# A helical minibinder against a Zeugodacus cucurbitae proteasome chain

The starting design is a 94-residue minibinder that rests its third, fourth and fifth helices against a mostly helical face of its target, a chain of the proteasome endopeptidase complex from Zeugodacus cucurbitae.

Target: MTIIIGARSENVIILGTDSRITAASFILHSEFSKIEKLSRNIYAAFCGCCSITTELDMIKNDLKMYEYRTHKDSLVFDAANLIRNVIYKNREKLHGTCLIVAGWDYKEDTQLYMIHSNGFLERTSLAAAGSGSEIVEGFLQNRYNTDMSINECKSLVEEGIELAIYNDTSCGGNKSIVIVGRD

Starting design: MSERFRELLEEFLREFNEELEKKGIEIGEPEYEKEFKKHMKKFLKKLKKDFPGVDLVDYILLKAKDYGFYENVFGSGMRFAEFVDFLEEELEEN

A model of the two together, with the target as the first chain:
Amino acid sequence: MTIIIGARSENVIILGTDSRITAASFILHSEFSKIEKLSRNIYAAFCGCCSITTELDMIKNDLKMYEYRTHKDSLVFDAANLIRNVIYKNREKLHGTCLIVAGWDYKEDTQLYMIHSNGFLERTSLAAAGSGSEIVEGFLQNRYNTDMSINECKSLVEEGIELAIYNDTSCGGNKSIVIVGRD
Amino acid sequence: MSERFRELLEEFLREFNEELEKKGIEIGEPEYEKEFKKHMKKFLKKLKKDFPGVDLVDYILLKAKDYGFYENVFGSGMRFAEFVDFLEEELEEN
């Protein structure tokens, strides 16, 4: 239903998705953001059940309370852990929901996490999930390297989204790209 | 006071991680939260004994941030508000 892609380049992460939402082969909304800002420097892209957005809103509040009580910016790994626990605990209700968490923190700099629908949390430099992700992963793996410039990596992510849109009627609309790093 | 707090926190983290390894419990499993709470209660009892009259909830929240402590809090599956409530409940007098 959705393609989500995350790729690290230099000191940032390029996070991208299509904007289409569909049900039973009908397009319900061709302009829908699938990237949520969780905190100042942390974003999550999701595919699968849209009800995950309610959980992400609650996670935003958890991170705000943490920041208030501890006087520190949220850690990307902590945000990823919160999300993975939600996915694991609700895996029947949220069947097929995956996320990519991208962010920056003072402890480990830029970080990219893939959260699989079974609750498995993976730290990586390149991730794709959702509709057409198998084709997109092959495309990305053949061309991606960690030495790519930000512009090269952004173009690669955009091409990956375009490839998914071309090959899957569940993907469509405009491309949404966020460049994630230290603000 | 901060040296004793560090000693107790490191003891808690060590004992908790050793139990996870012994039982083969992975982060995200229901048993993870159970073990975390069990060892946390032991840690909190020691803190109450060693630091009478201290506002331990705020002290823990501020002082534990540099020790990888919150990785275990969020790994346990608790929301931050739930964790604060847990601390308040366990550290309440009577």

On the binder's helix 3, Asp58 forms a salt bridge with target Arg69, while Leu61, Leu62 and Lys65 follow the target from Arg69 to Lys72. Binder Tyr70 and Phe74 (helix 4) and Phe80 (helix 5) gather around target Tyr66. In the loop between those helices, Arg79 pairs with target Glu55 and Asp62. All structures and outcomes here are computed predictions, not measurements.

## Helix 3 and the start of helix 5

Round 1 tries Y59L, and the predicted effect is negative. Binder Tyr59 has no steady contact with the target, yet the leucine variant cannot be placed with confidence. The ring may support the binder's own fold.

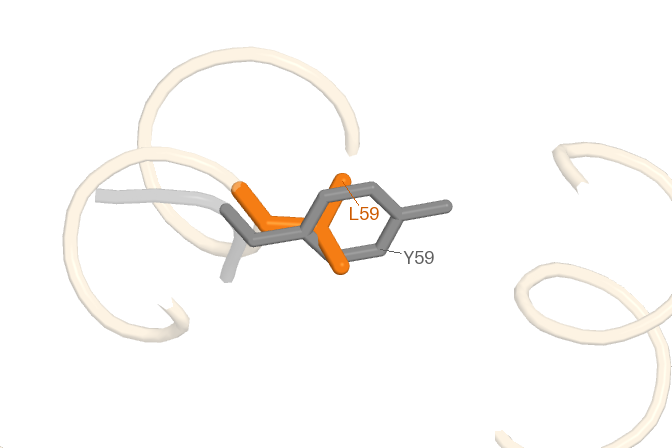
Y59L, with the old side chain gray and the new one orange; target residues, blue in close-ups, are too distant to appear. The close-ups each come from a single predicted structure, whose polar contacts are dashed; a bond that most other predictions lack is treated as absent in the text.

Round 2, L62F+F80Y, has a strongly negative predicted effect. Binder Leu62 lies against target Thr70 and His71, and Phe80 against target Asp62, Met65, Tyr66 and Arg69. With both enlarged, no reliable pose emerges. Crowding is possible, but neither replacement can be singled out.

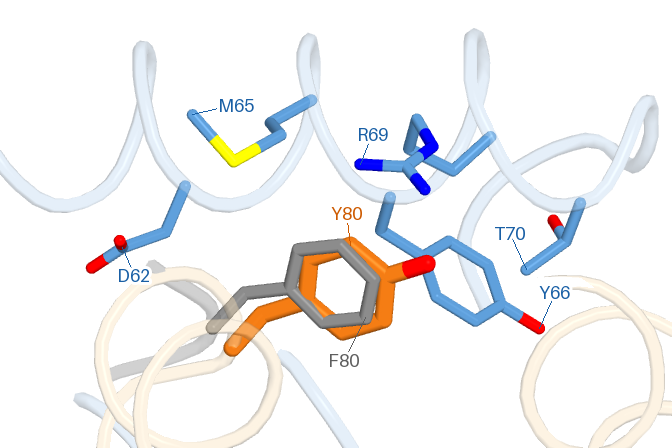
F80Y, overlaid on the earlier pose, with target Asp62, Met65, Tyr66, Arg69 and Thr70.

For L9A+K65P in round 3, the predicted effect is positive, and this becomes the working design. Binder position 9 makes no steady target contact before or after. Pro65 gives up lysine's hydrogen bond to the backbone of target Thr70 and rests against Thr70 and Lys72, while binder Leu61 and Leu62 lose their respective contacts with Arg69 and Thr70. The compact ring may suit this spot, but the contacts do not clearly explain the gain, and either replacement could contribute.

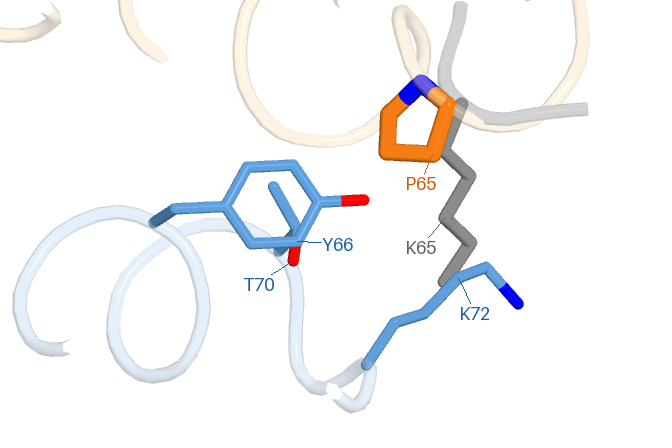
K65P beside target Tyr66, Thr70 and Lys72.

Round 4 tests F80H, with a strongly negative predicted effect. In the working design, Phe80 nestles against target Met65, Tyr66 and Arg69 and makes a backbone hydrogen bond to Asp62. Histidine leaves the pose uncertain, suggesting that a smaller, more polar ring covers this patch poorly.

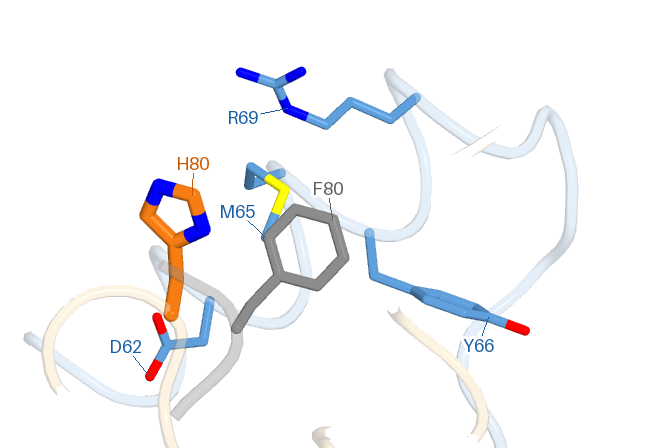
F80H among target Asp62, Met65, Tyr66 and Arg69.

## Helix 4, the adjoining loop and their neighbours

The predicted effect of F74E+R79K in round 5 is strongly negative. Binder Phe74 touches target Tyr66, Asp78 and Leu82, and binder Arg79 forms a salt bridge with Asp62. The variant has no dependable placement. Lysine keeps the positive charge, but glutamate would trade a hydrophobic ring for an acid near Asp78, a plausible source of repulsion.

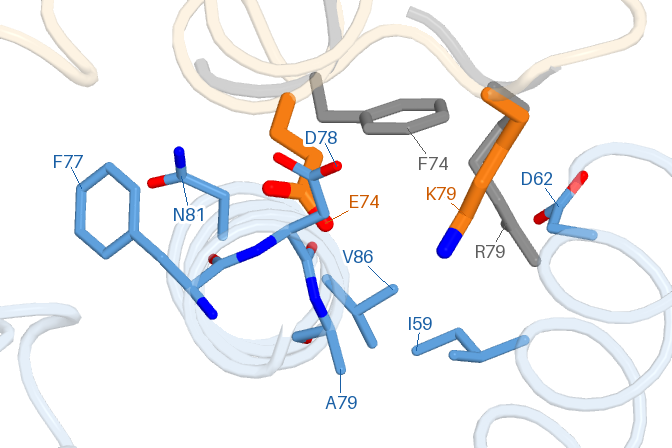
F74E+R79K, overlaid on the earlier pose, with target residues including Ile59, Asp62 and Asp78.

Round 6 brings G75F+G77I, and the predicted effect is strongly negative. Binder Gly75 grazes target Asn81 and Asn85, while Gly77 makes a backbone hydrogen bond to target Lys89. Glycine allows close approach and unusual backbone angles, and losing either freedom could explain why the variant finds no clear pose.

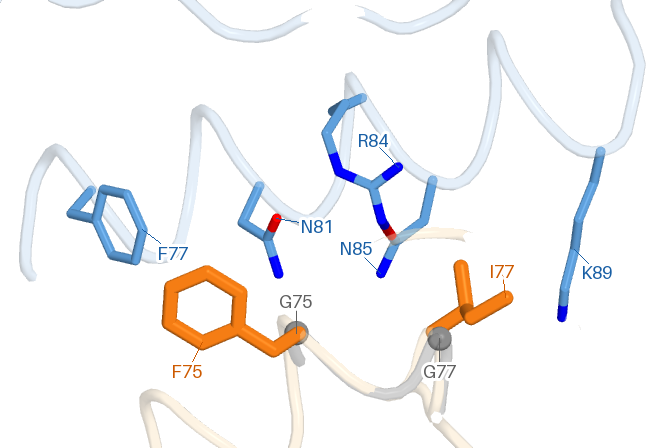
G75F+G77I near target Phe77, Asn81, Arg84, Asn85 and Lys89.

In round 7, F74R+F80Q has a large negative predicted effect. Binder Arg74 forms salt bridges with target Asp62 and Asp78, and Gln80 hydrogen-bonds to target Arg69, but the packing of the Phe80 ring disappears. The binder shifts, gaining contacts through its Ile27, Gly28 and Glu33 while losing those of Asp58 and Pro65. New polar bonds apparently do not repay the loss of two aromatic rings.

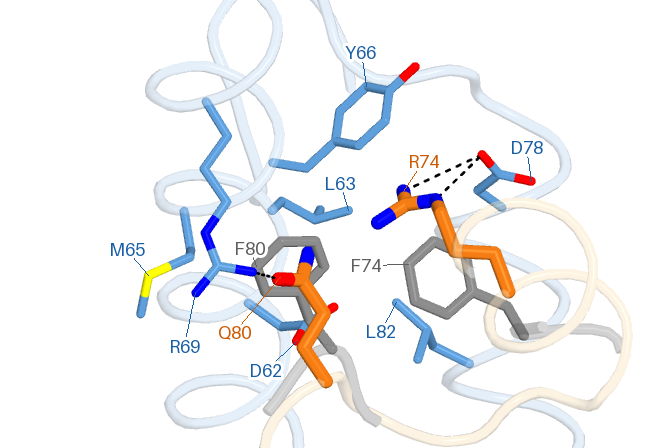
F74R+F80Q with target residues including Asp62, Tyr66, Arg69 and Asp78.

Round 8 pairs E71N+F80I, for a strongly negative predicted effect. Binder Glu71 normally leans on target Phe77, and the variant cannot be positioned reliably. Isoleucine is hydrophobic but lacks the flat face of Phe80, so shape may matter, although E71N could share the blame.

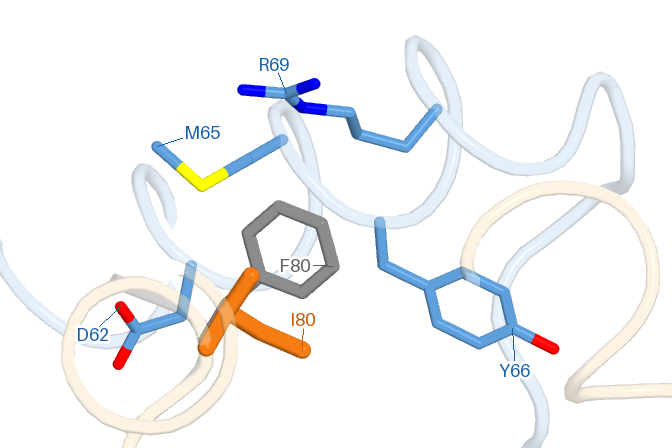
F80I facing target Asp62, Met65, Tyr66 and Arg69.

With P65N+F74Q in round 9, the predicted effect is again strongly negative. Polar amides replace the binder rings that meet target Thr70 and Lys72 at one site and Tyr66, Asp78 and Leu82 at the other. The resulting pose is uncertain, perhaps because nonpolar packing is lost.

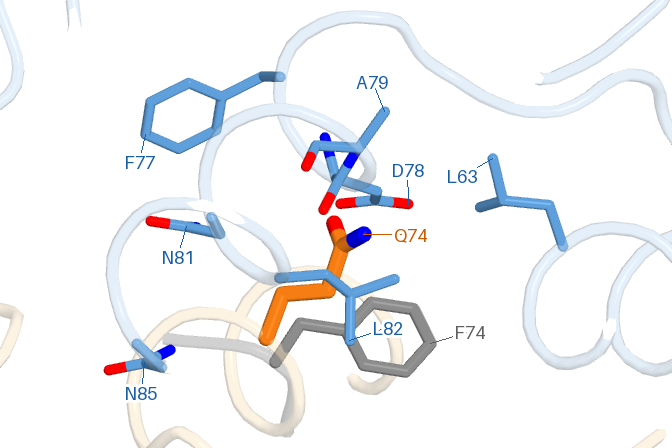
F74Q, overlaid on the earlier pose, with target residues including Asp78, Leu82 and Asn85.

Round 10 makes the single replacement Y70F, whose predicted effect is strongly positive, and it joins the working design. Either ring sits against target Tyr66 and Thr70. Without the hydroxyl, however, binder Leu61 regains target Arg69, Leu62 regains Thr70, and Pro65 reaches Tyr66, although Phe74 loses touch with Tyr66. Burying a hydroxyl without a good partner is costly, so removing it may let helix 3 settle closer.

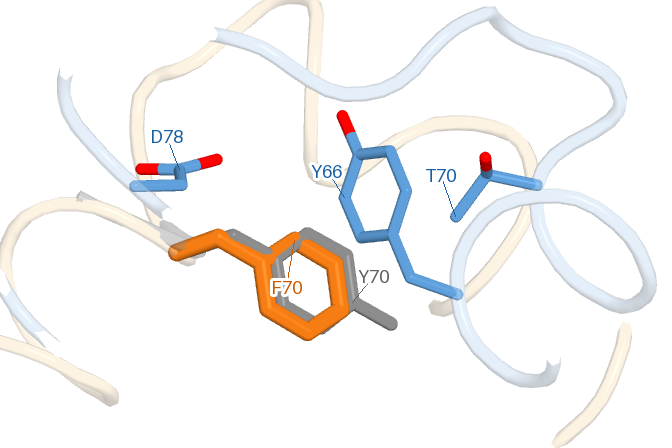
Y70F beside target Tyr66, Thr70 and Asp78.

## Around target Asp62, His71 and Asn81

Round 11, L62E+G75F, gives a strongly negative predicted effect. Binder Glu62 keeps contact with target His71 and adds a backbone hydrogen bond to Lys72, but loses Thr70. Binder Phe75 reaches target Phe77 and Asn81. Meanwhile, target Asp62 loses its packing with binder Arg79 and its hydrogen bond with Phe80, so the new contacts may come at the expense of more useful ones.

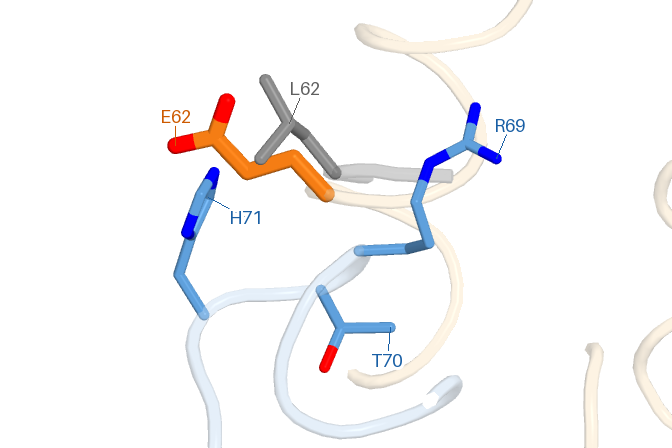
L62E next to target Arg69, Thr70 and His71.

For round 12, D66V+R79K, the predicted effect is strongly negative. In the working design, binder Asp66 pairs with target Lys72, and binder Arg79 with target Asp62. Val66 makes no lasting contact, and Lys79 touches Asp62 and Leu82 without a salt bridge. Losing these charge pairs probably matters, though their shares cannot be separated.

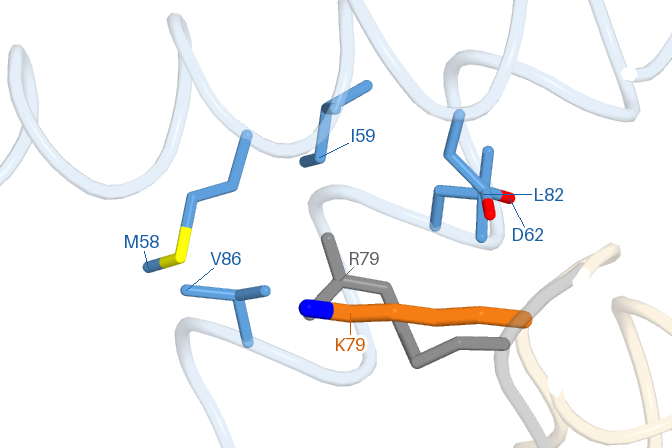
R79K with target Met58, Ile59, Asp62, Leu82 and Val86.

R79L+F80S follows in round 13, with a large negative predicted effect. Binder Leu79 touches target Ile59 and Asp62 but cannot form a salt bridge. Ser80 hydrogen-bonds to Asp62 but no longer covers Met65, Tyr66 or Arg69. The binder shifts and helix 3 sheds contacts, suggesting that positions 79 and 80 help anchor the wider interface.

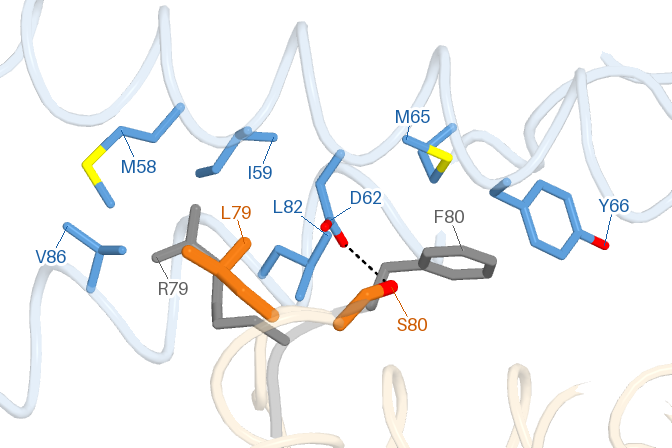
R79L+F80S with target residues including Ile59, Asp62, Met65 and Tyr66.

Round 14 tries L62N+F80Y, and the predicted effect is strongly negative. No trustworthy pose remains to compare with the packing of binder Leu62 and Phe80. Tyr80 also appears in round 2, which casts suspicion on its hydroxyl, but position 62 changes both times.

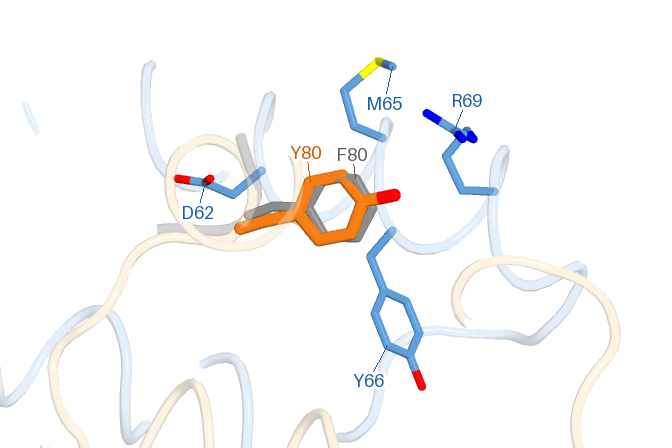
F80Y, overlaid on the earlier pose, with target Asp62, Met65, Tyr66 and Arg69.

The predicted effect of round 15, F70Y+G75S, is strongly negative. Binder Ser75 gains a hydrogen bond to target Asn81, and Tyr70 keeps the ring's contacts, but Pro65 loses target Tyr66. Because F70Y undoes round 10, the restored hydroxyl could explain the decline without any harm from serine.

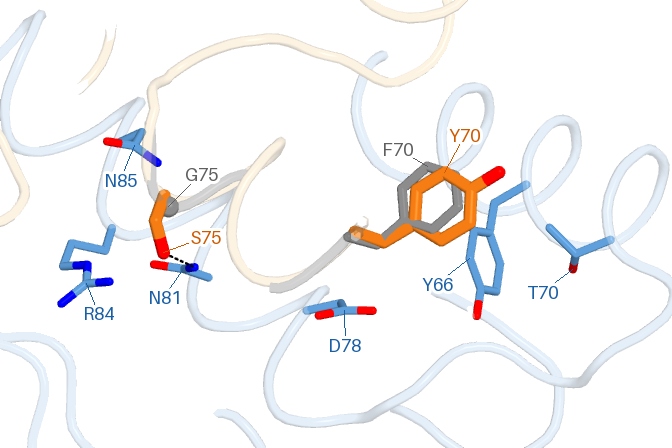
F70Y+G75S with target residues including Tyr66, Thr70 and Asn81.

In round 16, M40F+L62R has a positive predicted effect, and both replacements are kept. Binder position 40, in helix 2, has no steady target contact in either form. Arg62 stays against target His71 but loses Thr70, while binder Phe74 regains target Tyr66. Arginine's long aliphatic stem may stand in for leucine, or Phe40 may adjust the fold; the contacts do not settle which.

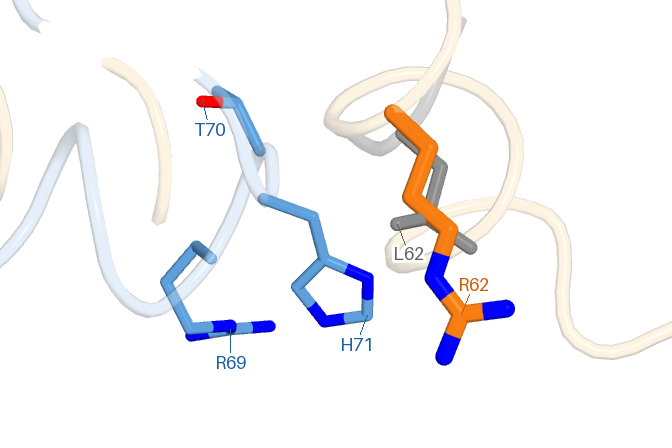
L62R beside target Arg69, Thr70 and His71.

## The interface as a whole

The best design carries L9A+M40F+L62R+K65P+Y70F. Relative to the start, the predicted effect is strongly positive, and the interface is modelled with confidence.

Final design: MSERFRELAEEFLREFNEELEKKGIEIGEPEYEKEFKKHFKKFLKKLKKDFPGVDLVDYILRKAPDYGFFENVFGSGMRFAEFVDFLEEELEEN

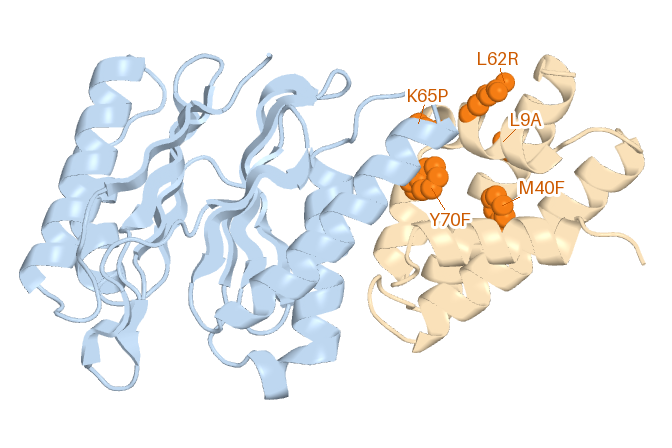
The final complex, with the target pale blue, the binder pale orange and the changed side chains as orange spheres.

The predictions favor phenylalanines at binder positions 70, 74 and 80, surrounding target Tyr66. Single replacements support phenylalanine over tyrosine at 70 and over histidine at 80, whereas the case for Phe74 rests on paired changes.

Around this cluster, the favored design keeps complementary charges: binder Asp58 (never varied), Asp66 and Arg79 meet target Arg69, Lys72 and Asp62, respectively. It also has a compact proline at 65 and glycines at 75 and 77, while either leucine or arginine at 62 can lie against target His71. The predictions argue against polar substitutes for the three phenylalanines, adding bulk at both glycines, and giving up the salt bridges at 66 and 79 together, even when such changes bring new contacts.